A minibinder against a bacterial GAF domain-containing protein

The target, a bacterial GAF domain-containing protein or one domain of it: MTDYGLLAKQIVSLAEVDAHWLPVLSNAAALLWDALDDVNWVGFYLVDPVTVTGVEPGAAPGAEPDAAPSDHEPCTPELRLGPFQGKVACVRIPFGRGVCGTAAETKTSQLVEDVHQFPGHIACDSASNSEVVVPIVKDNQVVGVLDIDSPSVARFTQEDLTGLEQVVKALESCANFSDFC

The starting minibinder, 94 residues long: RRYADLSDEEKAERFIRLGRAMRRAGSDPRLFIALLRAQLEVGRREVLLRIFEDEELREFVRDFLERNPDDDSANARVVRERFPEIMEELRRRQ

Co-folded model of the target and the binder:
Amino acid sequence: MTDYGLLAKQIVSLAEVDAHWLPVLSNAAALLWDALDDVNWVGFYLVDPVTVTGVEPGAAPGAEPDAAPSDHEPCTPELRLGPFQGKVACVRIPFGRGVCGTAAETKTSQLVEDVHQFPGHIACDSASNSEVVVPIVKDNQVVGVLDIDSPSVARFTQEDLTGLEQVVKALESCANFSDFC
Amino acid sequence: RRYADLSDEEKAERFIRLGRAMRRAGSDPRLFIALLRAQLEVGRREVLLRIFEDEELREFVRDFLERNPDDDSANARVVRERFPEIMEELRRRQ
């Protein structure tokens, strides 16, 4: 069994060196990568506070309309790729889409036995077969998610989820997101 | 191999190897001290004793503490308090 208590303490201790979210999340990804076997991706997606489409404020008149209807589209929050270990990954994930987007939208951890049976799954890496996602919440607002994939089906147990939630609580307690625009 | 499946000896050897690599790479010693603080607070006692049997890691910690007597960070304070306790226990077991 992975020692999630040790991982949580390592994260808090490292944050004393520099509490900025970038090094904290980067080292957390590295620690989790080393501690977990049978995983092919460990990392973070972060809420992009600027969910500007290709249409800038004051965009030139006549810019091609989106393929969407002519009425105003609401600005949908997105997750942006943050620090990670593993192969290249999706760069953006809309709230409500895929496992990560669902965790962000609902503020609820997702424990997925088989990603191919998850409605709306976004397959960034075809080698992934199971996934666990834990939302990161500061001041009652989602700032991101911890996302871990495995090439095995049913790799993650409820015990793993509980431990990963402990790790995320440590991140929430010690990481400084104040410059997170 | 999963970390939890490692023996206390293997866990200690892994930490020792990491500490030696960090020292040799010239990494900020405070990163190693932070990882060591976590081991001191929640790691198994037998793993800690085995870690400090390694002379290179003892010197790494001792050098840090001697060169940084005014470091009042929580990491440094915990290590300064606990390192002598572990060294005394090692002496008692020998």

The modelled site lay mainly along a helix near the target's N terminus, where nonpolar Leu6, Leu14 and Val17 were interspersed with polar Lys9, Gln10, Ser13 and Glu16. The target's first few residues, Asp34 and Asp37 also contributed. The binder laid its helix 2 against the target helix, while the start of its helix 5 met Ser13 and Glu16.

Nothing was measured in a laboratory: the structures were predicted, and each effect was judged by the model's rating of the interface. Every design was made from, and compared with, the best one so far, called the baseline.

The first design combined p.Arg14His in helix 1 with p.Gln39Met in helix 2, and it ranked lower. Binder Arg14 had formed a salt bridge with target Asp34, which the shorter, mostly neutral histidine scarcely reached. Binder Gln39 had rested against target Leu6, which methionine only grazed. Either loosened contact could have explained the decline, and neither substitution was kept.

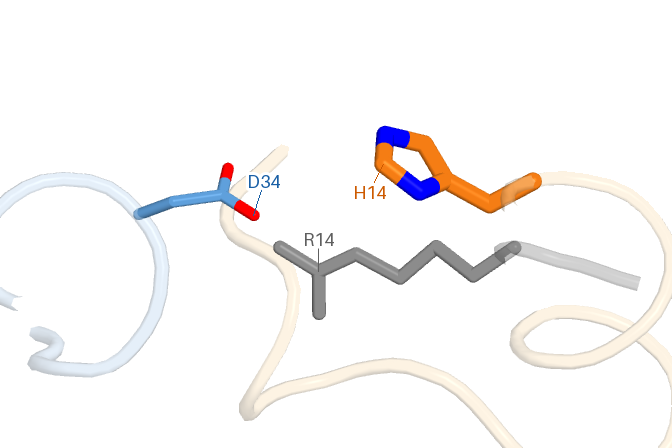
Binder substitution p.Arg14His beside target Asp34, with the old side chain in gray, the new one in orange and the target in blue. Throughout, dashed lines are the polar contacts of just the one model drawn; the text counts only contacts that most of the models share.

With p.Leu35Arg in helix 2 and p.Ala74Leu in helix 5, the modelled interface deteriorated sharply. Binder Leu35 had lain against target Gln10 and Leu14, and the backbone of Ala74 had hydrogen-bonded to target Glu16. The model could not place the variant reliably. A charge beside nonpolar Leu14 or extra bulk near Glu16 might have been responsible, and the pair was discarded.

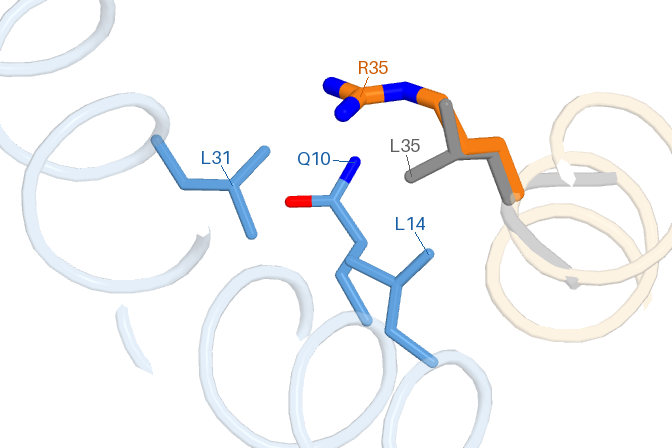
Binder p.Leu35Arg, overlaid on the earlier pose, with target Gln10, Leu14 and Leu31.

The loop substitution p.Asp28Tyr gave a far poorer predicted binder. The aspartate had only brushed target Val17, and the tyrosine variant had no dependable pose. So marginal a contact did not explain so large an effect. Asp28 stayed.

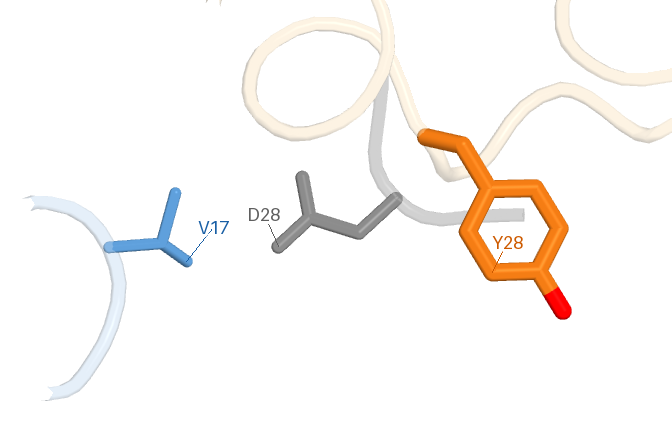
Binder p.Asp28Tyr with target Val17.

A design carrying p.Ser73His, in the loop before helix 5, was much less likely to bind, by the model. Serine had sat against target Glu16, whereas with histidine the arrangement of the complex became uncertain. The rigid ring may have fitted poorly at the entrance to the helix. The starting design remained the baseline.

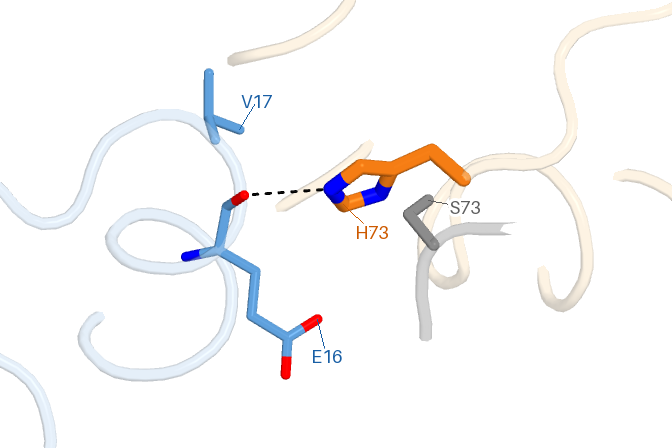
Binder p.Ser73His with target Glu16 and Val17.

Next came p.Gly43Ser, in the loop after helix 2, and the modelled interface improved. Neither residue made a persistent contact with the target, so the contacts offered no explanation. Serine allows fewer backbone conformations than glycine and might have steadied the loop. This design became the baseline.

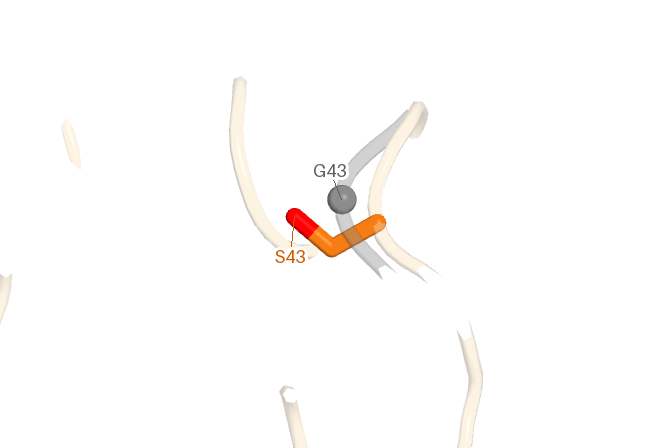
Binder p.Gly43Ser, with no target residue near enough to be drawn.

Pairing p.Leu31Val in helix 2 with the loop substitution p.Ser73Met produced a better predicted binder. Binder Leu31 had leaned on target Val17, while the smaller valine only skimmed Leu14 and Val17. Binder Ser73 scarcely met target Glu16 in this baseline, but methionine settled against it. The salt bridge from binder Arg14 to target Asp34, missing from the baseline model, also returned. A flexible methionine may have fitted where histidine could not, although the gain could not be assigned to either substitution. Both were carried forward.

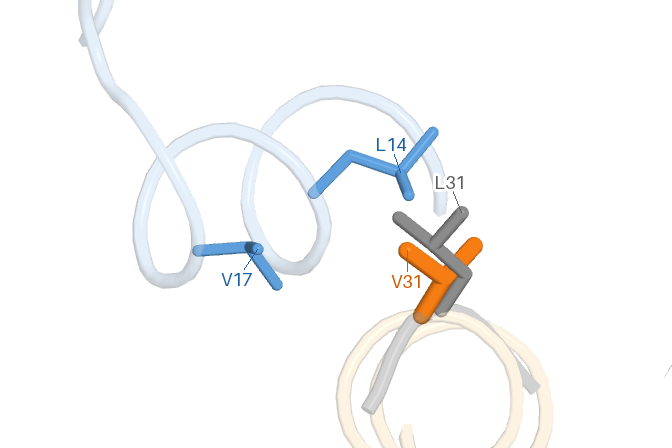
Binder p.Leu31Val with target Leu14 and Val17.

The design with p.Arg14Tyr in helix 1 and p.Asn75Tyr in helix 5 ranked far lower. Binder Arg14 had paired with target Asp34. Binder Asn75 had nestled against target Ser13 and Glu16, hydrogen-bonding to the backbone of Ser13 and, through its own backbone, to Glu16. No trustworthy pose emerged for the variant. Tyrosine lacks both the charge of arginine and the compact amide of asparagine, so either replacement could have done the damage. Both were dropped.

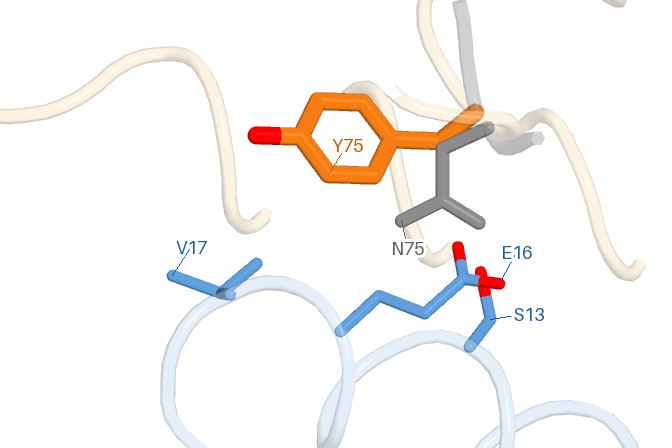
Binder p.Asn75Tyr with target Ser13, Glu16 and Val17.

When p.Arg2Glu in the N-terminal loop accompanied p.Glu41Tyr in helix 2, the modelled interface deteriorated greatly. Binder Arg2 had lain against target Asp37, and Glu41 had formed a salt bridge with target Lys9. The variant adopted a different pose, with Glu2 finding no lasting partner and Tyr41 meeting target Val17, farther along the target helix. Losing the salt bridge, or bringing an acid toward Asp37, might have disfavored the original placement. The baseline stood.

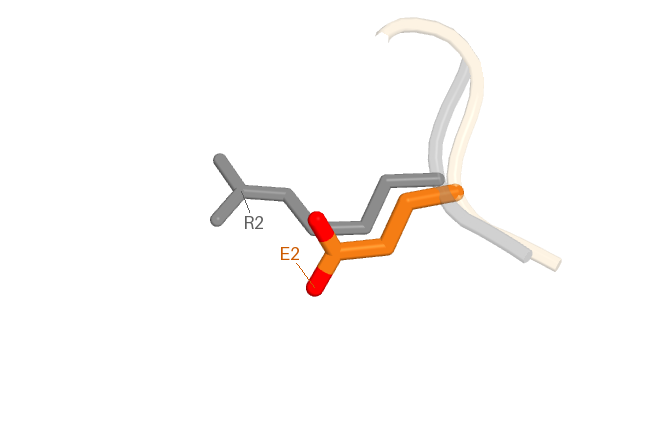
Binder p.Arg2Glu, with the old binder overlaid on the new pose and no target residue near enough to be drawn.

On its own, p.Glu41Lys in helix 2 made the design less likely to bind, by the model. The new lysine still touched target Lys9, but like charges now stood where the salt bridge had been. Elsewhere, binder Arg37 gained a salt bridge to target Glu16, while Arg14 lost its link to target Asp34. The result suggested that a negative charge suited position 41, and glutamate was retained.

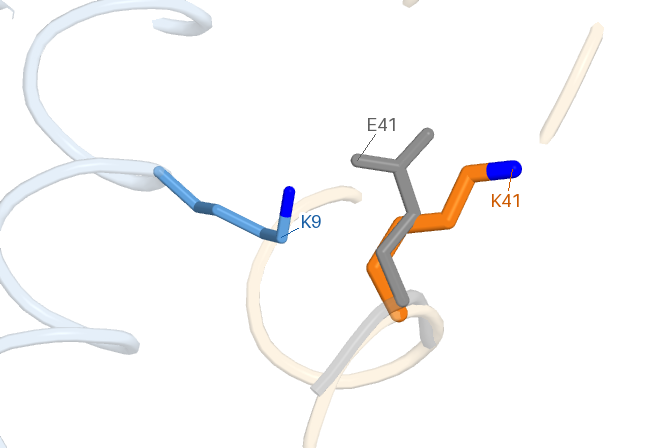
Binder p.Glu41Lys with target Lys9.

The helix 2 substitutions p.Leu35Ile and p.Ala38Leu together yielded a much poorer predicted binder. Binder Leu35 had contacted target Gln10 and Leu14, and Ala38 had fitted against target Lys9 and Gln10. The variant could not be positioned with confidence and was set aside. Alanine lets helices approach closely, so leucine may have wedged them apart, though the altered branching at position 35 could also have mattered.

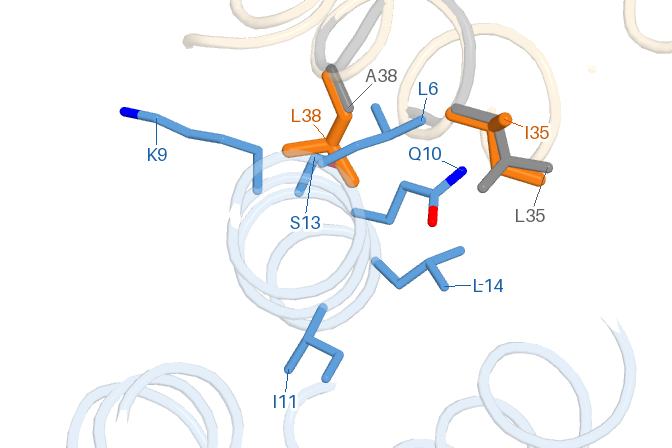
Binder p.Ala38Leu and p.Leu35Ile, overlaid on the earlier pose, with target Leu6, Lys9, Gln10, Ile11, Ser13 and Leu14.

The loop reversion p.Met73Ser, combined with p.Ala74Glu in helix 5, ranked about level with the baseline. Serine lay against target Glu16 as methionine had, and binder Glu74 preserved the hydrogen bond to that residue, plausibly because the bond came from the backbone. Methionine thus appeared dispensable, at least in this pairing. The baseline kept Met73 and Ala74.

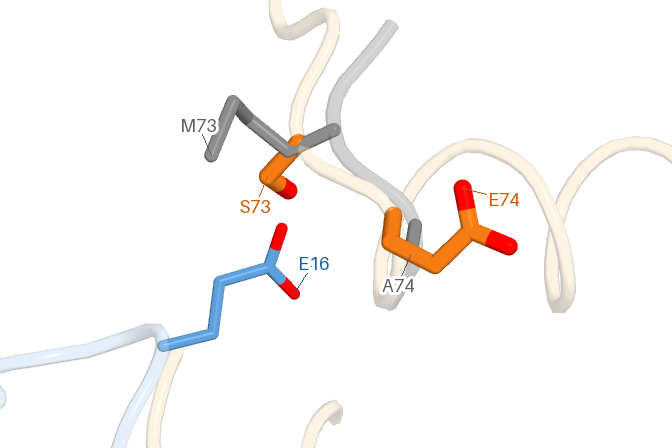
Binder p.Met73Ser and p.Ala74Glu with target Glu16.

A design joining p.Arg1Gln at the N terminus to p.Ala38Leu in helix 2 was far inferior by the score. Binder Arg1 had made no stable contact, whereas Ala38 had sat against target Lys9 and Gln10. The model found no reliable placement, and the design was not pursued. Both designs containing Leu38 had now fallen steeply, which pointed to crowding there, although the substitution had not been tested alone.

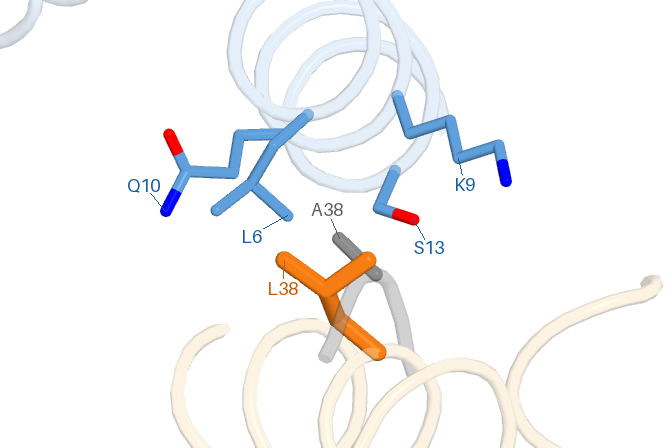
Binder p.Ala38Leu with target Leu6, Lys9, Gln10 and Ser13.

After p.Ala4Gln in the N-terminal loop and p.Leu35Val in helix 2, the ranking was essentially unchanged. Binder Ala4 had grazed target Met1 and Asp3, and glutamine grazed only Met1. Binder Val35 kept the contact with target Gln10 but no longer reached Leu14. Elsewhere, binder Arg2 gained contact with target Met1 and a salt bridge to Glu159, and binder Tyr3 exchanged its contact with target Leu6 for a backbone hydrogen bond to Met1. Binder Arg14 lost its bridge to target Asp34, and binder Ala34 its hydrogen bond to target Ser13. Gains and losses may have cancelled, and the baseline was retained.

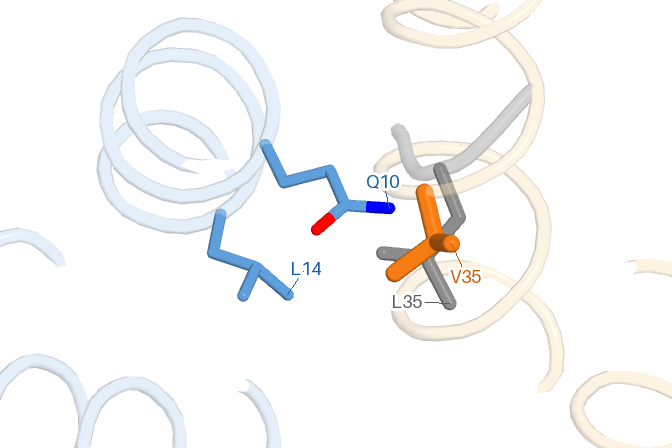
Binder p.Leu35Val with target Gln10 and Leu14.

With p.Glu59Arg and p.Phe64Tyr, both in helix 4, the design was superior by the score. Neither position engaged the target consistently before or after, so the contacts left the gain unexplained. The charge reversal or the added hydroxyl might have acted through the binder's own fold. Both substitutions entered the baseline.

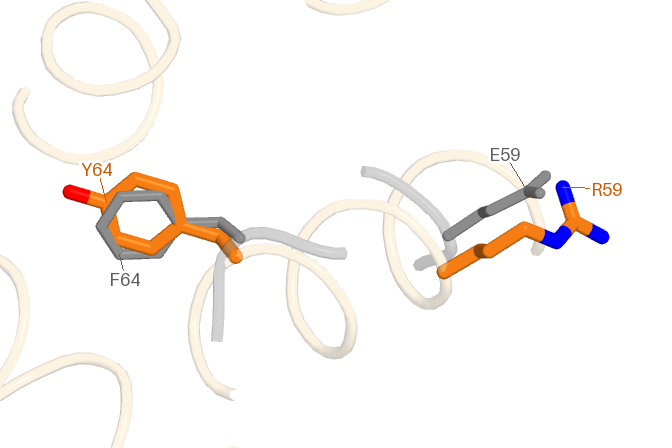
Binder p.Glu59Arg and p.Phe64Tyr, with no target residue near enough to be drawn.

Introducing p.Arg30Phe and p.Ala38Ser into helix 2 made the design far less likely to bind, by the model. Phenylalanine rested on target Val17, as arginine had. Binder Ser38 kept alanine's contacts with target Lys9 and Gln10 and added hydrogen bonds to their backbone and to Ser13, yet binder Glu41 lost its salt bridge to Lys9. The hydroxyl may have been costly to bury or may have shifted the helices, although Phe30 could not be excluded as the cause. Neither substitution was adopted.

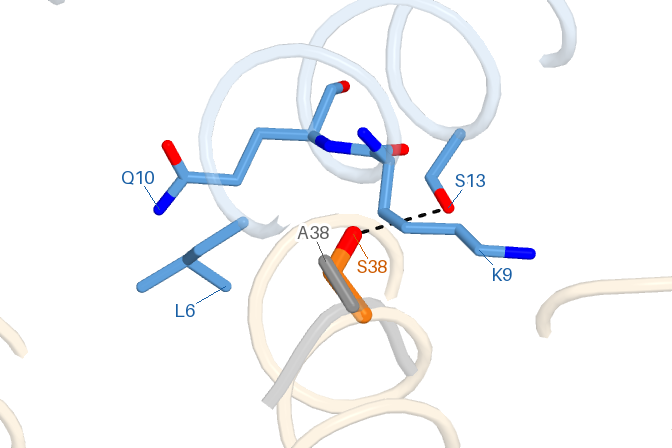
Binder p.Ala38Ser with target Leu6, Lys9, Gln10 and Ser13.

The combination of p.Glu41Asp and p.Val42Arg in helix 2 ranked lower. Aspartate, a methylene shorter than glutamate, touched target Lys9 without forming the salt bridge. Binder Val42 had covered target Leu6 and Lys9, whereas arginine lay along Gly5 and Leu6 and paired with target Asp3. The new ion pair apparently did not repay what was lost, hinting that reach mattered as well as charge at position 41. The baseline did not change.

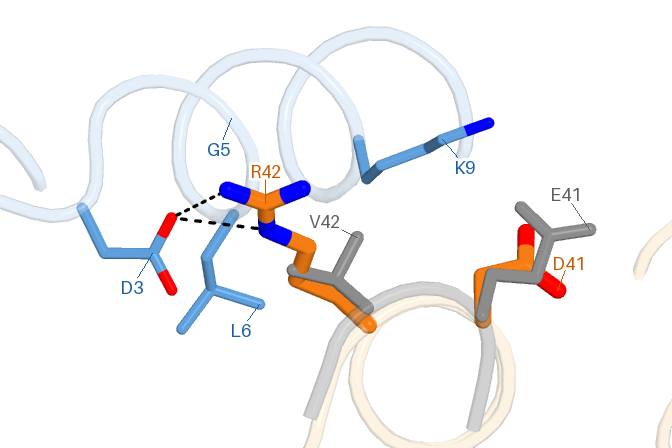
Binder p.Val42Arg and p.Glu41Asp with target Asp3, Gly5, Leu6 and Lys9.

The best design overall carried p.Leu31Val, p.Gly43Ser, p.Glu59Arg, p.Phe64Tyr and p.Ser73Met. It ranked far higher than the starting design, and its interface was predicted with confidence.

Its sequence: RRYADLSDEEKAERFIRLGRAMRRAGSDPRVFIALLRAQLEVSRREVLLRIFEDEELRRFVRDYLERNPDDDMANARVVRERFPEIMEELRRRQ

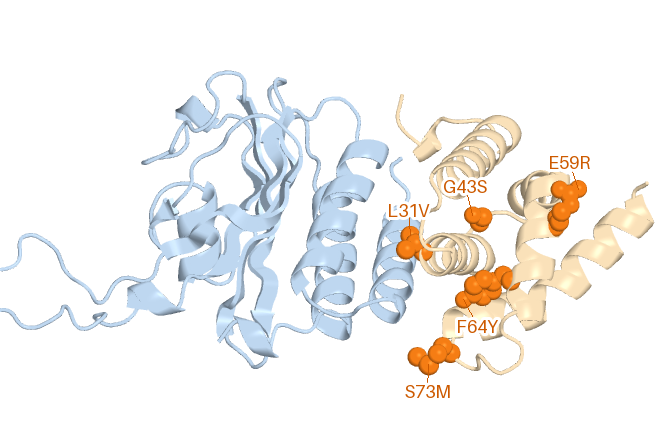
The whole final complex, with the target in pale blue, the binder in pale orange and the side chains that differ from the start as orange spheres.

Against this target, the predictions favored a closely fitting, largely nonpolar face on helix 2. Binder Ala34 met target Ser13 and Leu14, Leu35 met Gln10 and Leu14, Ala38 met Lys9 and Gln10, and Val42 met Leu6 and Lys9. Beside that face they favored Glu41, an acid long enough to pair with target Lys9. The binder's Ala74 backbone and compact Asn75 supplied hydrogen bonds around target Ser13 and Glu16, while Arg14 paired with target Asp34, though not in every comparably ranked design. The predicted gains came from substitutions at the margins of the interface or away from it, with this core left in place.

The predictions argued most directly against lysine at binder position 41, tyrosine at 28 and histidine at 73, where serine and methionine were both accommodated. On the less certain evidence of paired substitutions, they tolerated valine at 35 but disfavored arginine there, leucine or serine at 38, aspartate or tyrosine at 41, and tyrosine at 75.